The starting design was a nanobody that sat against an antibiotic biosynthesis monooxygenase from Thermaerobacter, mainly through CDR3. All structures and binding effects here are model predictions, so experiments might disagree.

Target: MLVVINRIWPEPGSERRLEEAFARAPAMKDVPGCLGFEFWRRQPAAPAGHPRQADPTAAAPDVGPTGEPRRAEYLVVTRWASREAFEAWRRSPHFQHAHRDPSASAGARSELVMYEVLRQA

Starting nanobody: QGQLVESGGGLVQPGGSLRLSCADAGTIFSFSTMAWYRQAPGKERELVARITSDGTTNYADFVKGRFTISRDNAKSTLYLQMNSLKPEDTAMYYCARFNGAFGINLSYWGQGTRVTVSA

Predicted complex (target, then binder):
Amino acid sequence: MLVVINRIWPEPGSERRLEEAFARAPAMKDVPGCLGFEFWRRQPAAPAGHPRQADPTAAAPDVGPTGEPRRAEYLVVTRWASREAFEAWRRSPHFQHAHRDPSASAGARSELVMYEVLRQA
Amino acid sequence: QGQLVESGGGLVQPGGSLRLSCADAGTIFSFSTMAWYRQAPGKERELVARITSDGTTNYADFVKGRFTISRDNAKSTLYLQMNSLKPEDTAMYYCARFNGAFGINLSYWGQGTRVTVSA
């Protein structure tokens, strides 16, 4: 079983538009070899430290690798019977039509990573 | 850190040539649309050339046949052959990978390689 994760960082101020677009996305239930689809929003880190110590901020600053305020992060998590099923879906006419012109979409920065499931309990 | 690493930039005389490369350490190169963008100081980033996973290419009007975008899916590498270079081609050149999900365009960008065209 393959898990494909898109990590998505929308432009500041476009988070609601991204969430609404995925809420309207077509269901994946008819896609051959697709076993599941989830759309996740990253939760802010909890405040670090002592349970009763006053932290001047209610939560720890959520920062990226360079110390800048961390942009909002979303995951699109899809589960596939095989890598071949995922690649066939990526090559489908419906998928290719939606992705031929990058300027036609919201334009969110992203990273895609693939995982093999070694254990499922 | 970056999945996209550009190379091949440098200083070149007007009329000269450069070949830019972009190595993709990610896993989706072969089914992604790839592009070169550039940004000159004080200007907005602009498309130079784009190539789909099936090899269909598009060029900005200013290219006028001087540049050729190509890809090698076996090596996960994007190329830009730049000929007849002009001073106005001086810019940072960025590799971009476009991957979509559910009709939403998702992008990843390299850190860029500098091209300087001057006598």

Numbering is sequential along each chain, not an antibody scheme. Binder Ala101, Phe102 and Ile104 met a hydrophobic patch around target Phe22, while binder Asn105 and Ser107 paired backbones with the target strand carrying Ala108 and Ser110.

## Step 1: T56S and A101I

With T56S and A101I, predicted binding was stronger. In CDR3, Ile101 lost alanine's backbone hydrogen bond to target His99 but reached beyond Phe22 to Trp89 and Phe95. CDR2 position 56 had no steady contact either way, so added hydrophobic packing is a plausible, though unisolated, cause. Both mutations were kept.

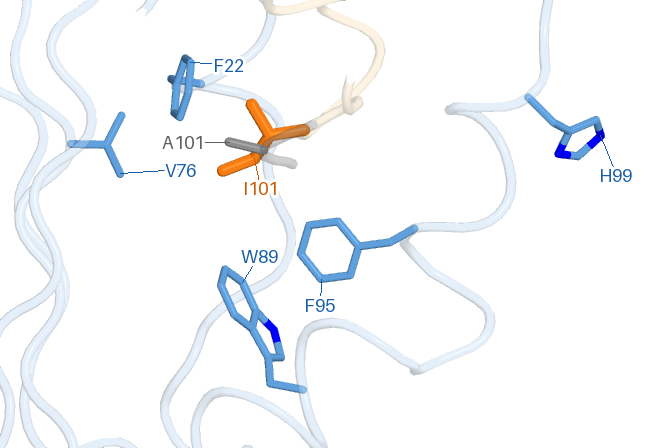
A101I (old side chain gray, new orange) among target Phe22, Trp89 and Phe95 (blue). Throughout, dashed lines are the polar contacts of just the one model drawn; only those that persist from model to model count as bonds in the text.

## Step 2: F98L and G100I

The CDR3 pair F98L and G100I was predicted to be damaging. Leu98 still touched target Pro102, while Ile100 lay against His99 and Pro102, its backbone bond moving from Arg90 to His99. Binder Ser107 lost its strand pairing, suggesting a displaced loop.

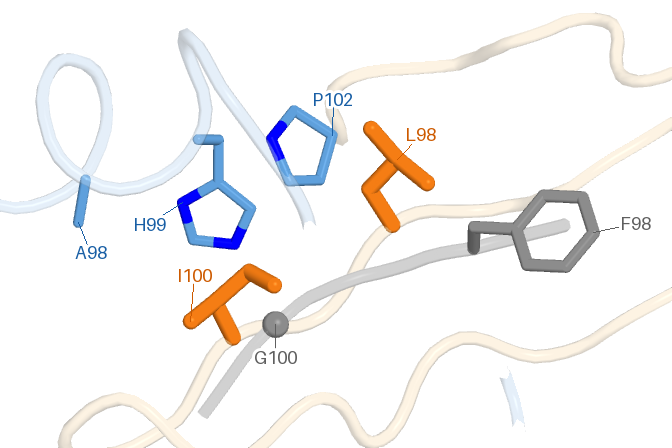
F98L and G100I beside target His99 and Pro102.

## Step 3: I28M and R50N

The I28M and R50N variant was predicted to bind worse. In CDR1, Met28 added target Phe86 and Met114 to its Leu112 contact, but CDR2's shorter Asn50 only grazed target Pro102, where arginine had rested. Either could be responsible.

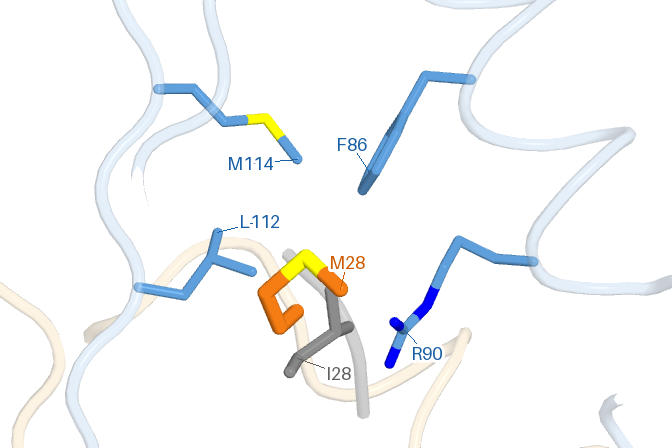
I28M near target Phe86, Leu112 and Met114.

## Step 4: S107D

S107D weakened predicted binding. Aspartate preserved the strand pairing but lost serine's side-chain hydrogen bond to the backbone of target Ala108, probably because a carboxylate cannot donate one.

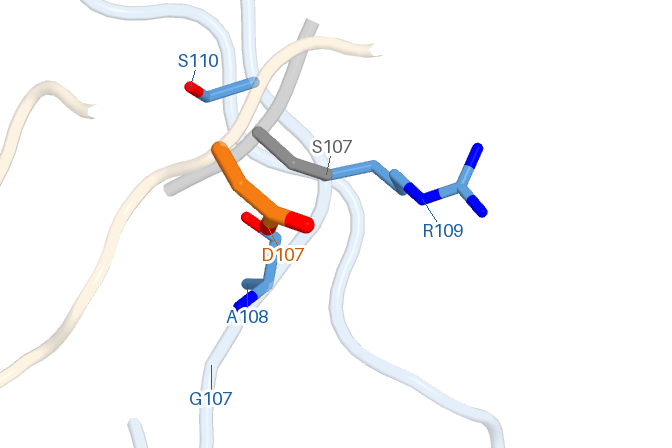
S107D alongside target Ala108, Arg109 and Ser110.

## Step 5: F102G and N105L

Predicted binding was far weaker with F102G and N105L, and no reliable pose emerged. Binder Phe102 had covered target Phe22, Ala25, Pro26 and Phe37, and binder Asn105 had paired with the strand. Glycine would forfeit that aromatic packing, though leucine may share the blame.

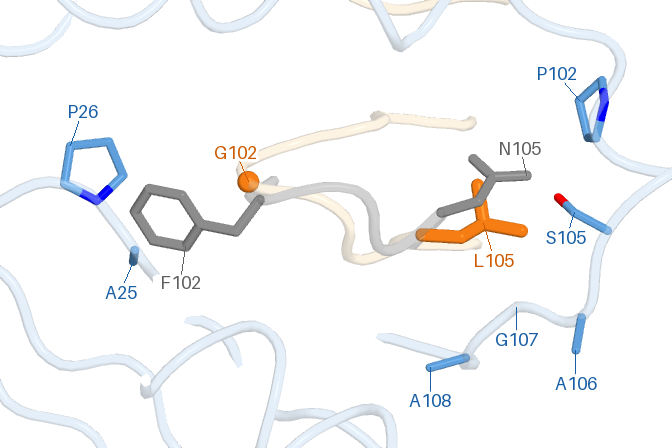
F102G and N105L laid onto the earlier pose, near target Ala25, Pro26 and Ala108.

## Step 6: S107G

S107G was predicted to be highly damaging, leaving the binder's placement uncertain. Glycine removes the hydroxyl that bonded to target Ala108, and its flexibility may also loosen the strand pairing.

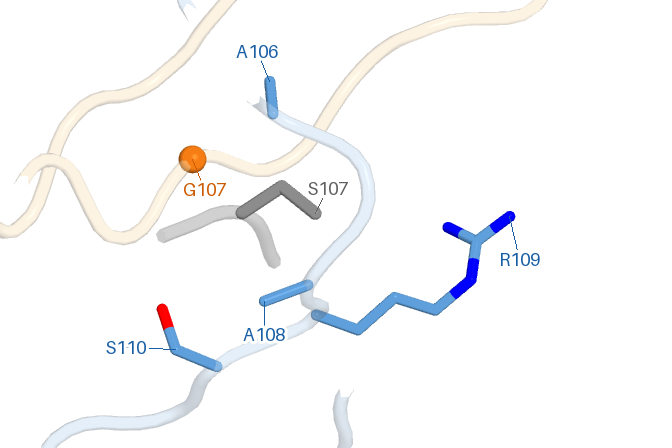
S107G opposite target Ala108 and Ser110.

## Step 7: S107D and Y108N

Together, S107D and Y108N gave weaker predicted binding. Binder Asn108 hydrogen-bonded to the backbone of target Ser110, which tyrosine had only brushed. Asp107, however, again lacked serine's side-chain bond, and the new contact apparently did not compensate.

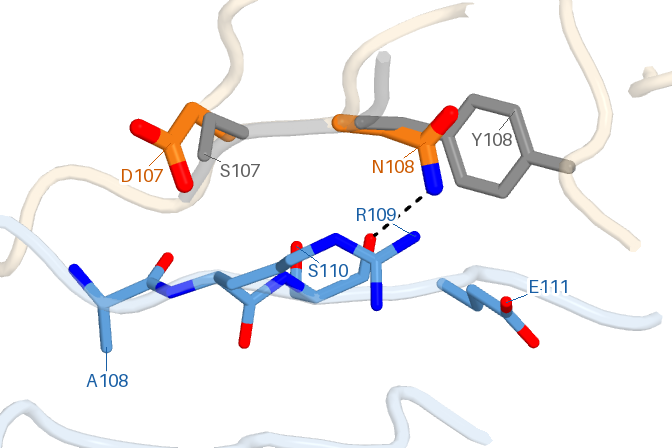
S107D and Y108N along target Ala108 to Glu111.

## Step 8: S107N

With S107N, the design was predicted to bind far worse and could not be placed confidently. Asparagine can donate hydrogen bonds as serine did to target Ala108, so that ability alone seems insufficient.

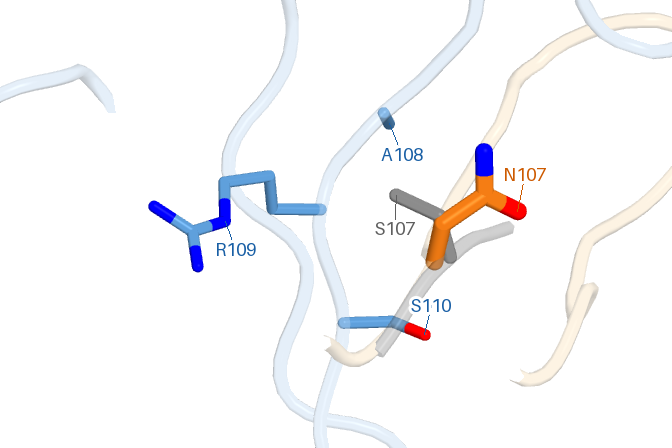
S107N laid onto the earlier pose beside target Ala108 and Ser110.

## Step 9: F102M

F102M made predicted binding weaker. Methionine stayed in the hydrophobic patch, gaining target Met28 but losing Phe22. In this pose, a flexible chain may fill the space less well than a ring.

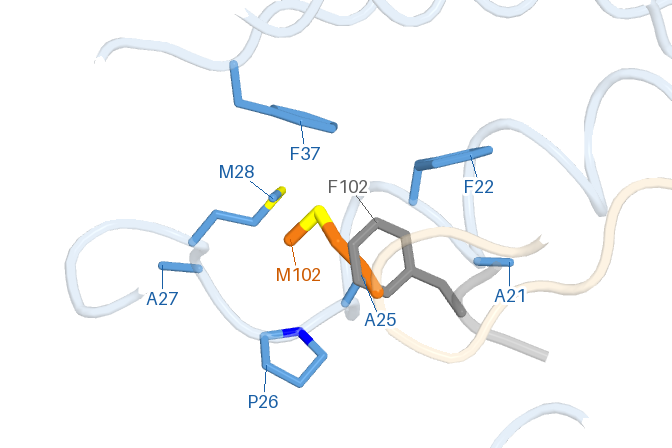
F102M amid target Phe22, Ala25, Met28 and Phe37.

## Step 10: F98L

F98L alone was predicted to be tolerated, with essentially no change, and was not kept. Leucine traded target Pro102 for Ala106. This points to G100I, alone or in combination, as the problem in step 2.

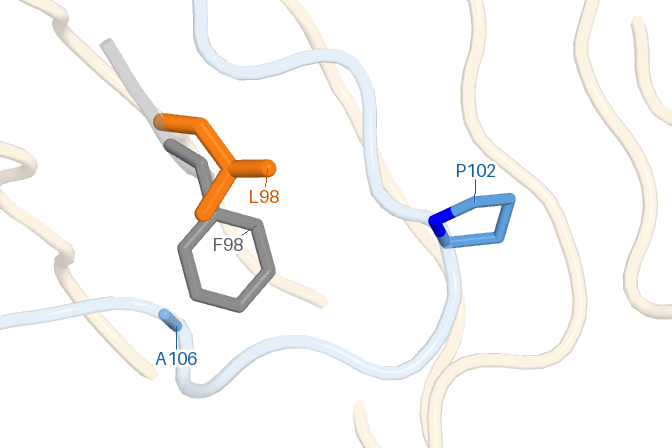
F98L with target Pro102 and Ala106.

## Step 11: F102L and S107N

Combining F102L and S107N left predicted binding far weaker, without a dependable pose. Both the hydrophobic patch and the strand were involved, but S107N had done similar harm alone, so leucine's effect is unclear.

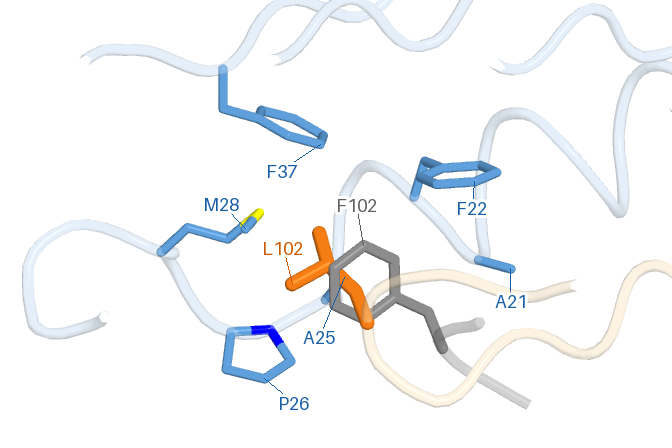
F102L facing target Phe22, Ala25 and Phe37.

## Step 12: N99Y and S107D

N99Y with S107D was predicted to be severely damaging, and the pose was unresolved. In CDR3, Asn99 had hydrogen-bonded to target Arg90. The drop exceeded that of S107D alone, suggesting tyrosine fitted this polar spot poorly.

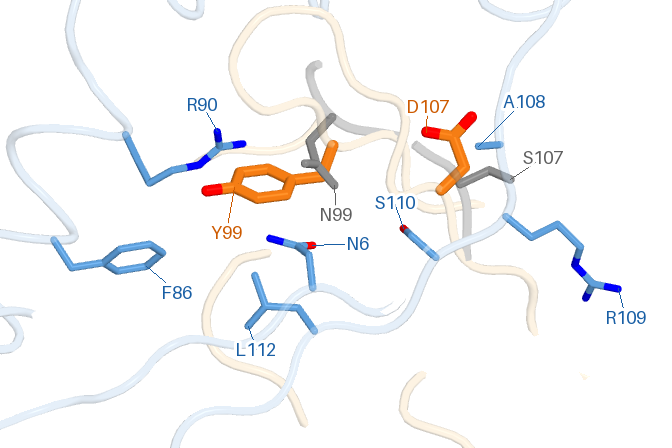
N99Y and S107D laid onto the earlier pose, near target Arg90 and Ala108.

## Step 13: I104Y and L106Y

The I104Y and L106Y variant was predicted to bind much worse, with no trustworthy placement. In CDR3, Ile104 had contacted target Leu18 and Ala21, and Leu106 target Ile8 and Ser110. Tyrosine may be too large or polar for one or both sites.

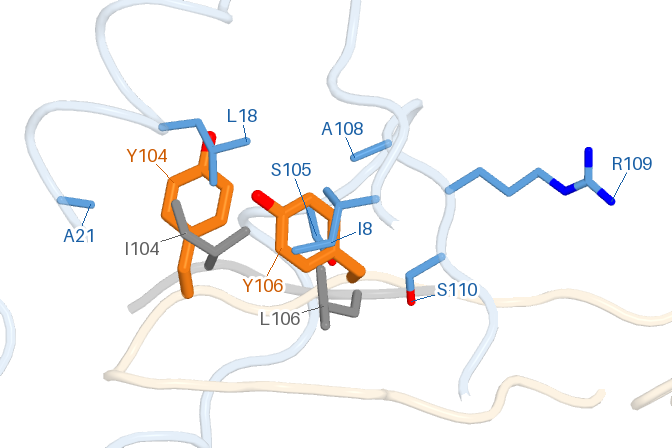
I104Y and L106Y near target Ile8, Leu18 and Ala21.

## Step 14: R50L and L106F

R50L plus L106F sharply weakened predicted binding, and no clear pose remained. Phenylalanine might crowd target Ile8, while Leu50 might miss arginine's contact with target Pro102; the effects cannot be separated.

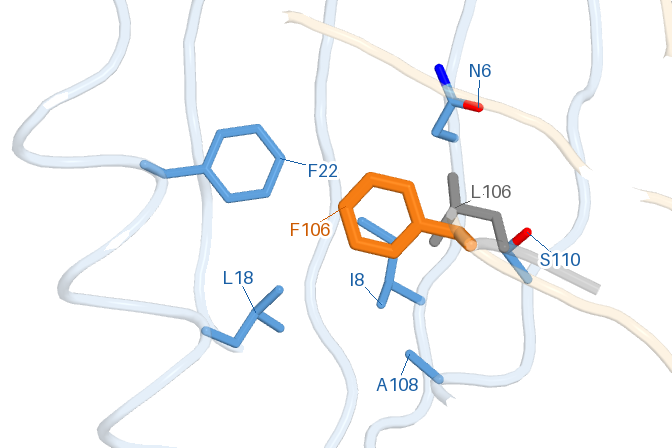
L106F beside target Ile8 and Ser110.

## Step 15: I28F and L106V

Predicted binding was also much weaker with I28F and L106V, and the pose was uncertain. Binder Ile28 had leaned on target Leu112. Either extra bulk there or valine's shorter reach toward target Ile8 could have mattered.

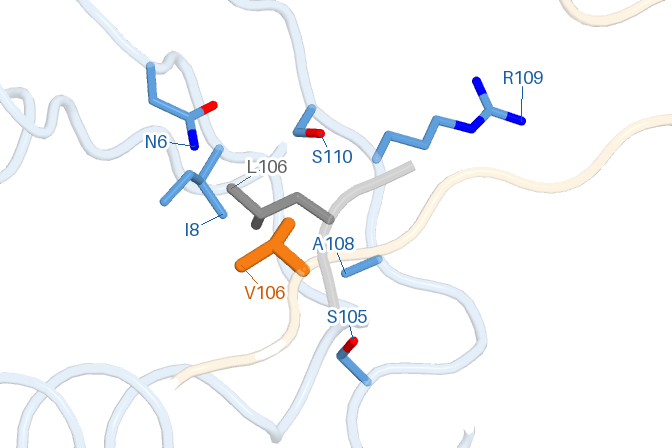
L106V near target Asn6, Ile8 and Ser110.

## Step 16: R50H

R50H was predicted to be advantageous. Histidine retained the contact with target Pro102 and added a hydrogen bond to the backbone of target Arg100. Binder framework Tyr37 also bonded to target Asp101 and Ser103, so the compact ring may have let this target loop settle closer. This replaced the step 1 variant as the best design so far.

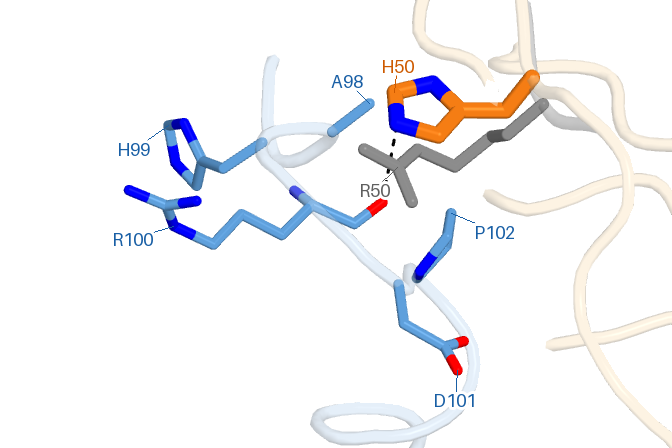
R50H against target Arg100, Asp101 and Pro102.

## Step 17: F102I

F102I made predicted binding far weaker. Isoleucine kept target Phe22, Ala25 and Phe37 but lost Pro26 and Met28. The pose shifted and binder Tyr37 lost its new hydrogen bonds, suggesting the branched side chain did not suit the existing arrangement.

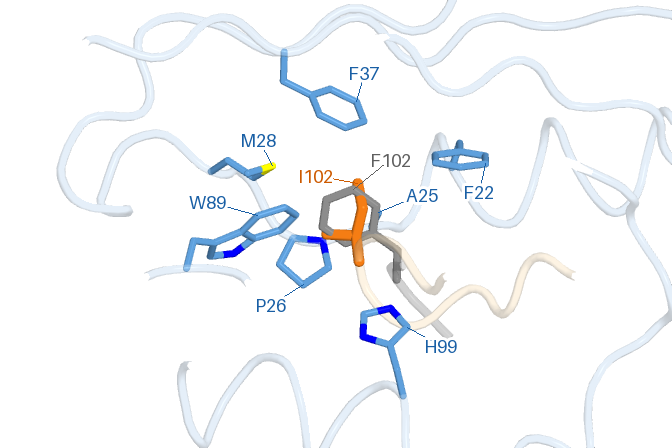
F102I among target Phe22, Pro26, Met28 and Phe37.

## Step 18: F102I and S107R

With F102I and S107R together, the variant was predicted to bind better than the best design so far, and both were kept. The pose shifted, with Ile102 contacting target Phe22, Ala25, Met28 and Phe37. Binder Arg107 hydrogen-bonded to target Ser105, and its backbone paired with target Ala106 and Ala108 instead of Ala108 and Ser110. Binder Gln3 gained target Arg109, while CDR1 exchanged some contacts. Only S107R separated this variant from step 17, so arginine reversed the outcome, perhaps through a strand register that suited isoleucine.

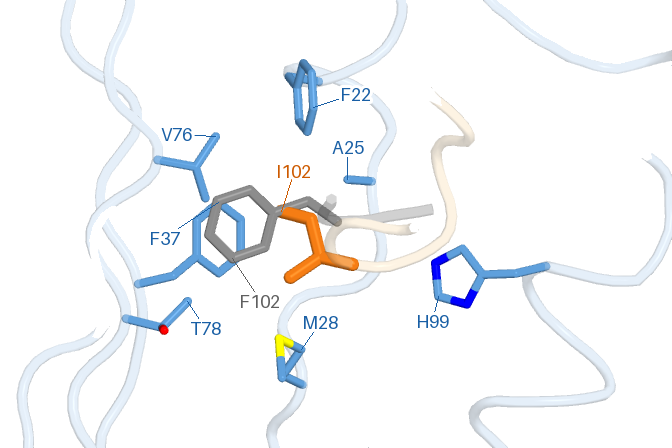
F102I near target Phe22, Met28 and Phe37, with the old binder laid onto the new pose.

## What this target wants

The step 18 design was the best overall, carrying R50H, T56S, A101I, F102I and S107R. It had a confidently modelled interface and was predicted to bind far better than the start.

Final nanobody: QGQLVESGGGLVQPGGSLRLSCADAGTIFSFSTMAWYRQAPGKERELVAHITSDGSTNYADFVKGRFTISRDNAKSTLYLQMNSLKPEDTAMYYCARFNGIIGINLRYWGQGTRVTVSA

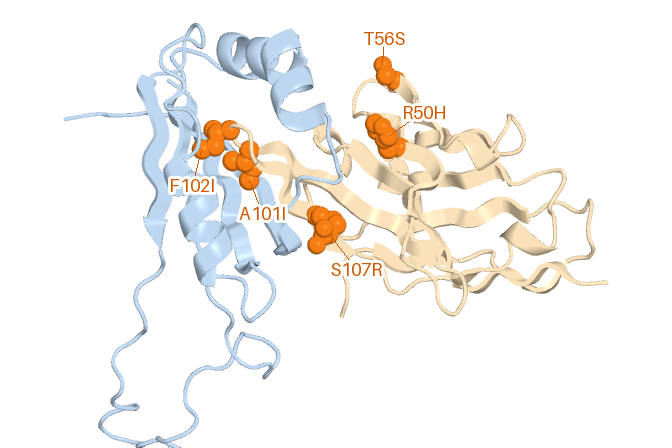
The final complex, with the target pale blue, the binder pale orange and mutated side chains as orange spheres.

The predictions favored a CDR3 that combined hydrophobic packing with strand pairing. Binder Ile101, Ile102 and Ile104 surrounded target Phe22, and binder Leu106 covered target Ile8. Around this core, the binder's Asn99 and Asn105 supplied hydrogen bonds, as did the backbones of its Gly100 and Gly103. Histidine was favored at binder position 50, although its contacts did not persist in the final pose.

Binder positions 102 and 107 were best chosen together: phenylalanine with serine or, better, isoleucine with arginine. The predictions disfavored aspartate, asparagine or glycine at 107, and methionine or isoleucine at 102 alongside Ser107. Adding bulk at 99, 100 or 104 and replacing Leu106 also looked unfavorable, though that evidence came only from paired mutations.